A binder at this site had to cover exposed leucine and valine side chains on a helix while accommodating the charged and polar groups around them. The target was a carrier domain-containing protein from Photorhabdus, and the binder was a nanobody. All structures and binding outcomes were computed, and none came from measurement.

Target sequence: MKLFELLQSQITELTDIEPEDITLDTLLDDIHLVSLDFVSIQVALKREMGIQLNFDKFQRNETTTIGDFVNYVRELTK

Starting nanobody: EVQLVESGGGLVQPGGSLTLSCAASGFRSRIYVMAWYRQAPGKKRELVAGVNPDGDTVYMDSVKGRFTISRDNAKNSVYLQMNSLRAEDTAVYYCAAKIGRKSNDDYWGQGTLVTVSS

The two are predicted to dock like this:
């Protein structure tokens, strides 16, 4: 399963956002995930892709996109 | 009303062990995700460990192999077994829970202090 597709799936399960509104350019601030939603995402990444990460180390701001997050996760898997 | 109450914190020597407990009450439905967070003075809060309803777990890198999260769905409780404690583990530990998958609400306890010092 591709990383973006997994994230897209998790976001639609955790929020009311439609899949077509989730792109690499979508701002993280527009998604409105609560802190514990990142635990659910971490569990999914571990189970589906074997990726272990801590979102608290991911530096984000108002311009941070899903594409930026995808790149962060990919750097952890190099 | 929904309440999370942590217990088990205290003062412990390096290399020691503690078990933290968190009891959740006032919920009308199954708790979805439970987790432990910690915050040391002057630091931002960080995830320590989390567990989903199926028992899948995640841990921060620095505690892996030393800490174990577990949950008791019948009691709506979550536990953190902390072994081989180090000075850097000193923090206020917070229990957190999300009730539903799509819920906008997460719930937090008041915190329990763990101090690891000689």
């Amino acid at each position: 399963m591709k990383l973006f597709e997994l994230l897209q799936s998790q976001i639609t399960e955790l929020t009311d956002i439609e899949p077509e509104d989730i792109t690499l350019d979508t701002l993280l601030d527009d998604i409105h995930l609560v802190s514990l939603d990142f635990v659910s995402i971490q569990v999914a990444l571990k189970r589906e892709m074997g990726i272990q990460l801590n979102f608290d180390k991911f530096q984000r701001n108002e311009t941070t996109t899903i594409g930026d997050f995808v790149n962060y996760v990919r750097e952890l898997t190099k | 009303e929904v309440q999370l109450v942590e217990s088990g914190g205290g003062l412990v020597q390096p290399g020691g062990s503690l078990t933290l407990s968190c009891a959740a009450s006032g919920f009308r439905s199954r708790i979805y995700v439970m987790a432990w967070y910690r915050q040391a003075p002057g630091k931002k809060r960080e995830l320590v460990a989390g567990v989903n309803p199926d028992g899948d777990t995640v841990y921060m890198d620095s505690v892996k192999g030393r800490f174990t999260i577990s949950r008791d769905n019948a009691k709506n409780s979550v536990y953190l077994q902390m072994n081989s404690l180090r000075a850097e583990d000193t923090a206020v530990y917070y229990c957190a829970a999300k009730i539903g998958r799509k819920s906008n609400d997460d719930y937090w306890g008041q915190g329990t202090l763990v101090t690891v010092s000689s």

Residues were numbered sequentially along each chain, without an antibody numbering scheme. Each variant was made from, and compared with, the best nanobody up to that point, termed the template.

## Variant 1: p.Gly50Ser

This mutation added a side chain to Gly50 in CDR2, which grazed target Val39. With the template as the baseline, it sharply lowered predicted affinity. No reliable binding pose emerged, possibly because even serine was too large for the space beside Val39. Glycine was retained.

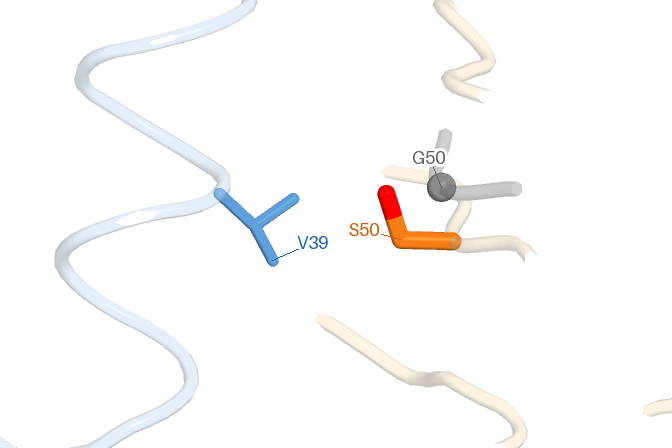
The p.Gly50Ser site, with the old residue in gray, the new side chain in orange and target Val39 in blue. Only one of the repeated predictions is pictured each time, with dashes for its possible hydrogen bonds; some don't hold up in repeat predictions, and the text doesn't count them.

## Variant 2: p.Asp56Thr

Threonine replaced CDR2 Asp56, which lay against target Val43 and formed a salt bridge with Arg47. Owing to this mutation, the modelled complex weakened. Thr56 kept the Val43 contact but lost the salt bridge, the likely cause of the decline, and binder Lys98 lost contact with target Val34. Aspartate was retained.

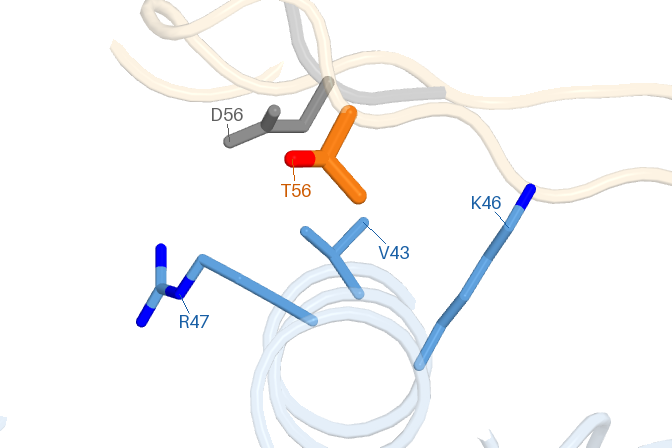
The p.Asp56Thr site with target Val43, Lys46 and Arg47.

## Variant 3: p.Asp106Glu

Asp106 in CDR3, which touched target Leu36, was lengthened to glutamate. The resulting nanobody was predicted to bind more tightly than the template. Glu106 contacted target Val34, Ser35 and Leu36 and hydrogen-bonded to the backbone of the latter two. The extra methylene probably brought the carboxylate closer to the start of the helix, where unpaired backbone amides welcome an anion. This variant became the template.

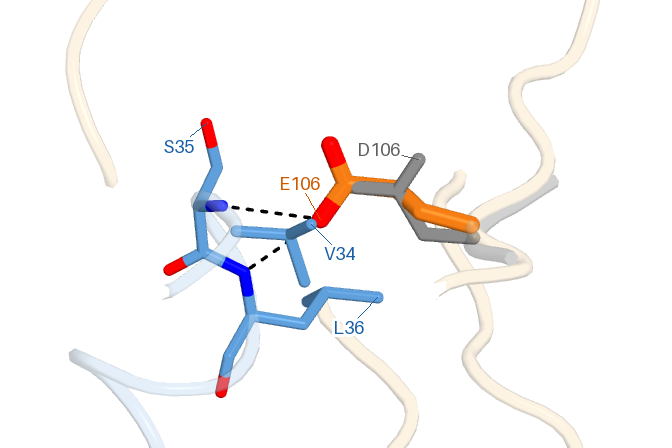
The p.Asp106Glu site with target Val34, Ser35 and Leu36.

## Variant 4: p.Glu106Met

Methionine replaced Glu106, the hydrogen-bond partner of target Ser35 and Leu36. Relative to the template, the mutation lowered computed affinity. Met106 touched the same target residues without those bonds, suggesting that length could not substitute for the carboxylate. Binder Tyr37 gained a hydrogen bond to target Ser35, while binder Leu47 lost its backbone bond to target Asp56. Glutamate was kept.

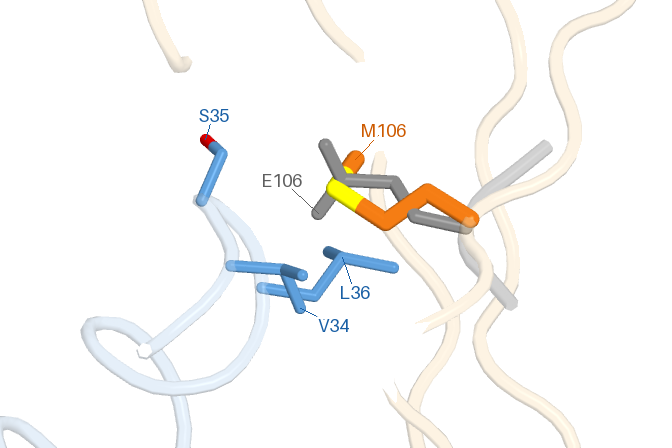
The p.Glu106Met site with target Val34, Ser35 and Leu36.

## Variant 5: p.Ala96Val

Ala96 in CDR3, which rested against target Leu36, was enlarged to valine. As a result, the predicted complex weakened. Val96 still touched Leu36, but binder Tyr37 lost its own contact with that leucine and hydrogen-bonded to the target Ser35 backbone. The branched side chain may have crowded the space that received Leu36. Alanine was kept.

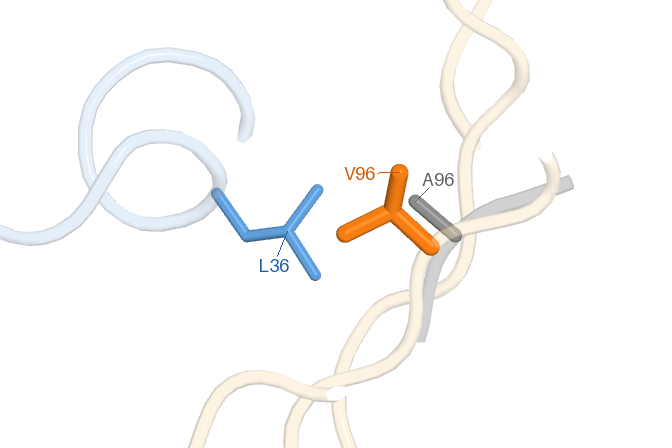
The p.Ala96Val site with target Leu36.

## Variant 6: p.Val58Tyr

Tyrosine replaced CDR2 Val58, which contacted target Gln42, Val43 and Lys46. This nanobody was a tighter predicted binder than the template and took its place. Tyr58 lay against target Gln42, Gln52 and Leu53, hydrogen-bonding to Gln52 and the Leu53 backbone. Binder Tyr59 and Asp61 also gained bonds to Gln52, and binder Ala35 met target Val39. A close approach of like charges, binder Glu46 and target Asp56, disappeared. Better anchoring on the target loop probably helped offset contacts lost at target Val43 and Leu36.

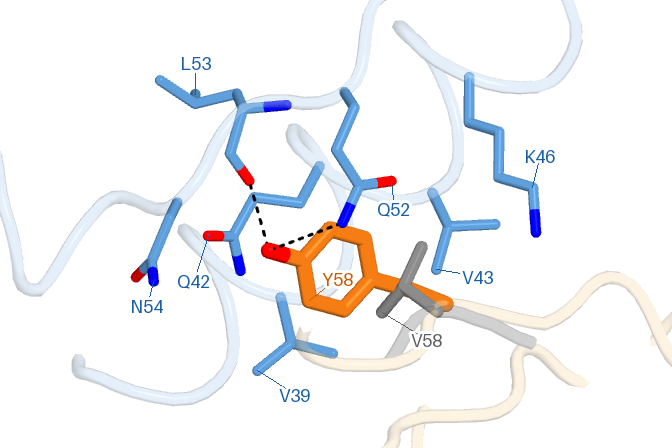
The p.Val58Tyr site with nearby target residues, including Gln42, Gln52 and Leu53.

## Variant 7: p.Asp56Gly and p.Glu106Asp

These mutations removed the side chain paired with target Arg47 and shortened the one bonded to target Ser35 and Leu36. Together they kept predicted affinity near the template baseline. Gly56 scarcely reached the target, and Asp106 retained the backbone bond to Leu36 but not Ser35. New contacts, including a salt bridge from binder Arg30 to target Glu13, may have compensated, although the two mutations' effects could not be separated. Neither was carried forward.

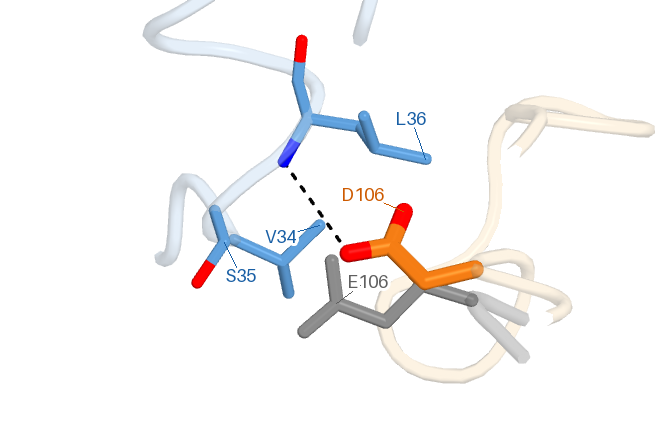
The p.Glu106Asp site with target Val34, Ser35 and Leu36.

## Variant 8: p.Tyr58His

Histidine replaced Tyr58, which spanned target Gln42, Gln52 and Leu53. Owing to this change, the computed complex weakened. His58 preserved the Gln42 contact and the Leu53 backbone bond but no longer engaged Gln52, which also lost its bond to binder Lys64. The smaller ring apparently covered too little of the loop, despite a new salt bridge from binder Asp61 to target Lys57. Tyrosine remained.

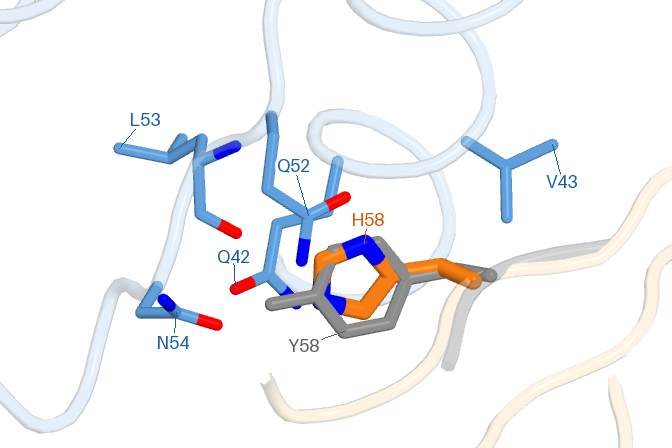
The p.Tyr58His site with nearby target residues, including Gln42, Gln52 and Leu53.

## Variant 9: p.Asn104Thr

Asn104 in CDR3, which leaned on target Val34, was changed to threonine. The resulting nanobody was predicted to bind about as tightly as the template. Thr104 only brushed Val34, suggesting that this contact contributed little, and binder Lys64 came near the like-charged target Lys46. The template was unchanged.

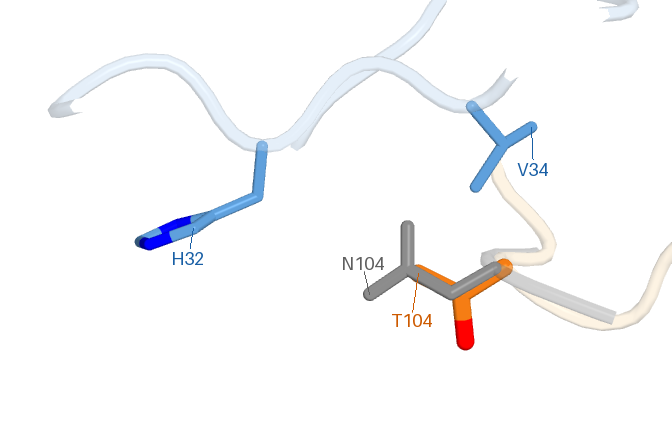
The p.Asn104Thr site with target His32 and Val34.

## Variant 10: p.Pro53Ile

Isoleucine replaced CDR2 Pro53, which had no consistent contact with the target. The mutation left modelled affinity approximately at baseline. Ile53 likewise found no stable partner, which may explain the tolerance, although other binder residues lost contacts with target Leu36, Val39 and Val43. Proline was retained.

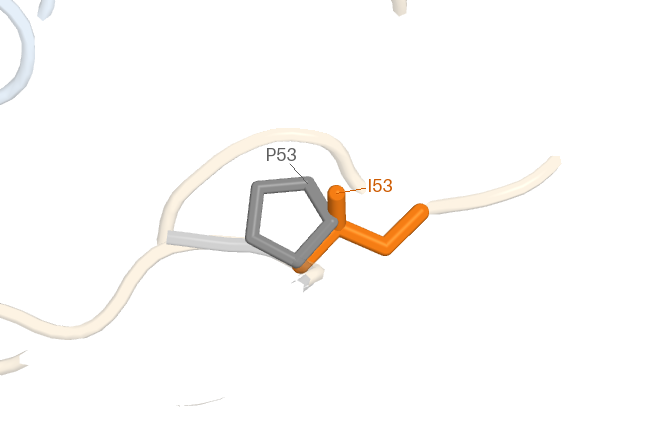
The p.Pro53Ile site, with no target residue close enough to be drawn.

## Variant 11: p.Asn52Met and p.Glu106Leu

Hydrophobic residues replaced CDR2 Asn52, which touched target Val43, and Glu106, which bonded to target Ser35 and Leu36. Owing to the pair, the predicted complex weakened. Met52 contacted target Ser40 and Val43, while Leu106 contacted Val34 and Leu36 without hydrogen bonds. Binder Tyr58 also lost its bond to target Gln52. Removal of the carboxylate was a plausible cause, as with p.Glu106Met, but Met52 may have contributed. Both mutations were dropped.

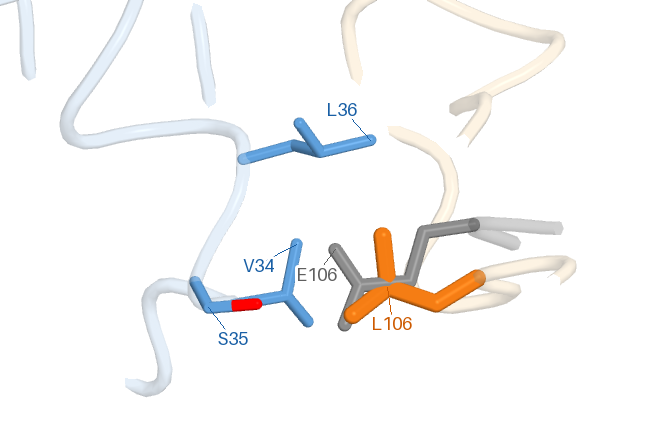
The p.Glu106Leu site with target Val34, Ser35 and Leu36.

## Variant 12: p.Tyr32His and p.Val33Ile

These CDR1 mutations altered Tyr32, which skimmed target Leu14 and Ser40, and Val33, which sat against Leu36 and Val39. The variant was computed to be about as tight a binder as the template. His32 hydrogen-bonded to Ser40, and Ile33 preserved both hydrophobic contacts. The new bond may have done little more than replace one to water. Neither mutation was adopted.

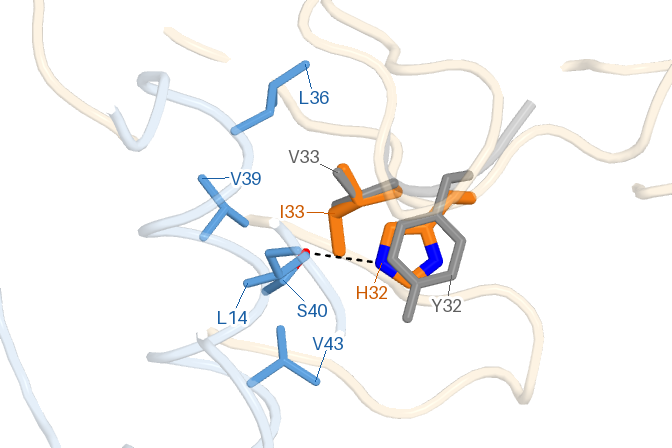
The p.Tyr32His and p.Val33Ile sites with target Leu14, Leu36, Val39, Ser40 and Val43.

## Variant 13: p.Lys98Tyr

Tyrosine replaced CDR3 Lys98, which lay along target Leu36 and formed a salt bridge with Asp37. Against the template baseline, the mutation greatly lowered predicted affinity. The nanobody could not be placed reliably, so new contacts were unknown. Loss of the charge pair, the bulk of a rigid ring, or both were probably responsible. Lysine was retained.

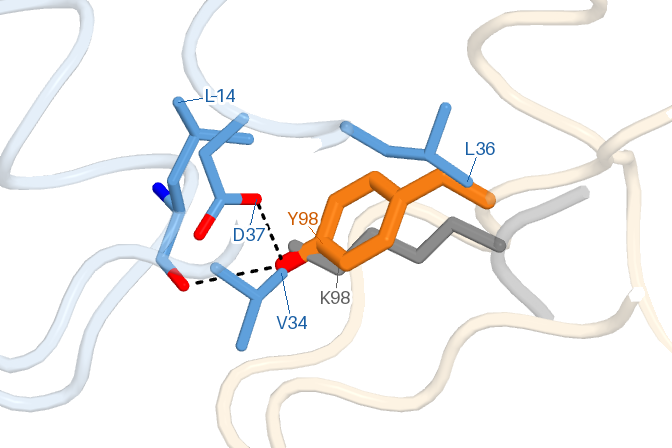
The p.Lys98Tyr site with target Leu14, Val34, Leu36 and Asp37.

## Variant 14: p.Asp56Thr and p.Glu106Arg

This pair replaced the carboxylates that engaged target Arg47 and the backbone of Ser35 and Leu36. In consequence, the modelled complex weakened severely, and no dependable pose was obtained. The p.Asp56Thr mutation had been unfavorable alone on an earlier template, and a cation would be expected to suit the helix amides poorly, but their shares were unresolved. The template stood.

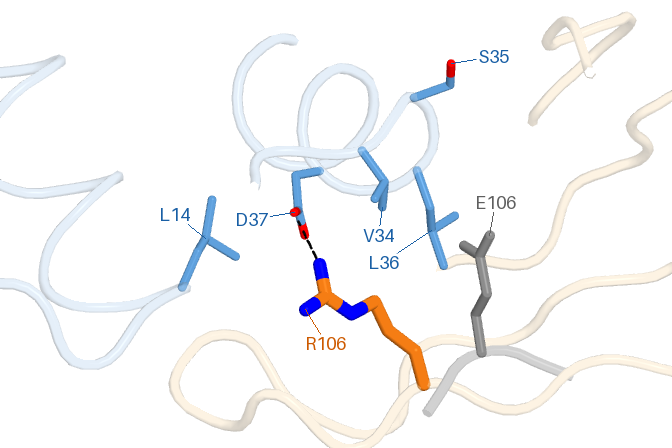
The p.Glu106Arg site with target Leu14, Val34, Ser35, Leu36 and Asp37.

## Variant 15: p.Val33Leu

Leucine replaced CDR1 Val33, which contacted target Leu36 and Val39. The resulting nanobody was a looser predicted binder than the template. Leu33 touched target Leu36 and Ser40, and both it and binder Ala35 lost contact with Val39. Because isoleucine had preserved valine's contacts, branching at the β-carbon probably suited this position. Valine was kept.

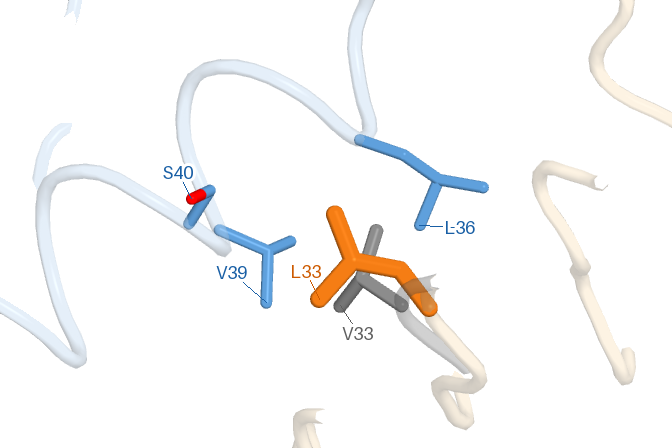
The p.Val33Leu site with target Leu36, Val39 and Ser40.

## Variant 16: p.Thr57Trp

Thr57 in CDR2, then in marginal contact with target Val43 and Lys46, was changed to tryptophan. The mutation held computed affinity near the template level. Trp57 rested on Lys46, while binder Lys102 lost its bond to the target Thr15 backbone. The position seemed to accommodate bulk without rewarding it, and threonine remained.

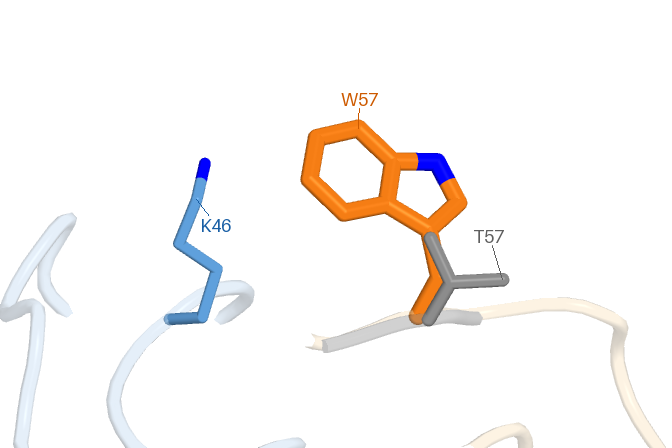
The p.Thr57Trp site with target Lys46.

## Variant 17: p.Asp56Tyr

Tyrosine replaced binder Asp56, the salt-bridge partner of target Arg47. With this mutation, the predicted complex stayed about as stable as before. Tyr56 lay against Arg47, and binder Asp54 took over the salt bridge. That handover, absent with p.Asp56Thr, could explain the different outcomes, although the templates also differed. Aspartate was retained.

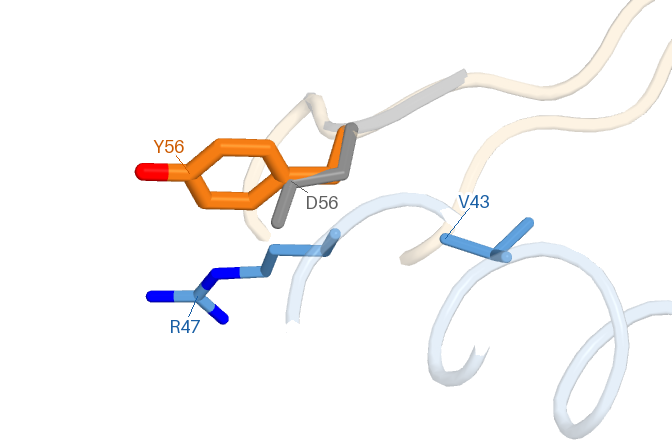
The p.Asp56Tyr site with target Val43 and Arg47.

## Variant 18: p.Tyr32Asp and p.Tyr59Phe

These mutations changed CDR1 Tyr32, which grazed target Leu14 and Ser40, and CDR2 Tyr59, whose backbone bonded to target Gln52. The resulting nanobody was predicted to bind more tightly than the template, and both mutations were kept. Asp32 only brushed Ser40, and Phe59 preserved the backbone bond. Binder Arg101 gained a hydrogen bond to target Gln10 and contact with Leu14, while binder Lys102 lost contact with target Glu13. The mutated residues' own contacts did not explain the gain. An indirect effect on CDR3 was possible, but neither mutation was tested alone.

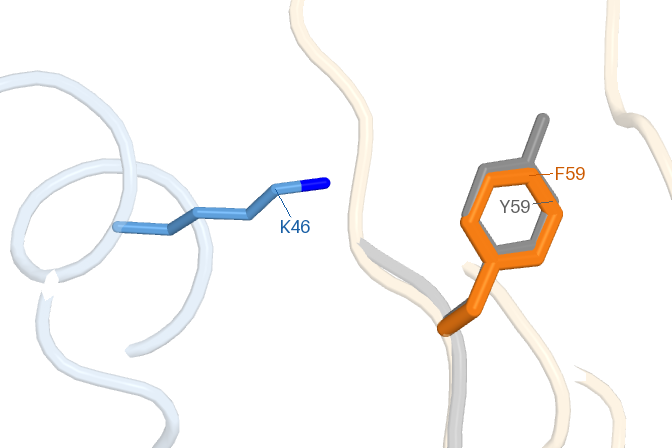
The p.Tyr59Phe site with target Lys46.

## Final design and preferences of the site

Variant 18 was the best design overall, with predicted binding far better than that of the starting nanobody. It carried p.Tyr32Asp, p.Val58Tyr, p.Tyr59Phe and p.Asp106Glu, and its interface was modelled with confidence.

Final nanobody: EVQLVESGGGLVQPGGSLTLSCAASGFRSRIDVMAWYRQAPGKKRELVAGVNPDGDTYFMDSVKGRFTISRDNAKNSVYLQMNSLRAEDTAVYYCAAKIGRKSNDEYWGQGTLVTVSS

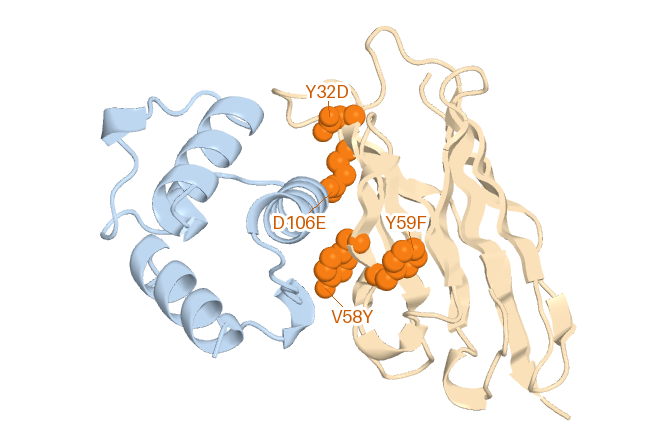
The whole final complex, with the target in pale blue, the binder in pale orange and the side chains that differed from the start as orange spheres.

The predictions favored a close fit around target Leu36 and Val39, with small binder residues at Gly50 and Ala96, a β-branched residue at position 33, and contacts from framework Tyr37 and Leu47. Around this hydrophobic center, they favored polar groups of suitable reach: binder Lys98 opposite target Asp37, a carboxylate at position 106 (preferably glutamate) at the backbone of target Ser35 and Leu36, and binder Tyr58 extending to target Gln52 and Leu53. An acidic partner for target Arg47 appeared useful, though not indispensable. Binder Asp32 and Phe59 were supported only as a pair, and the changes tried at positions 53, 57 and 104 made little difference.

The predictions argued against enlarging binder positions 50 or 96, placing leucine at 33 or threonine at 56, shrinking the ring at 58, exchanging Lys98 for tyrosine, or presenting a hydrophobic or positive side chain at 106 to the start of the target helix.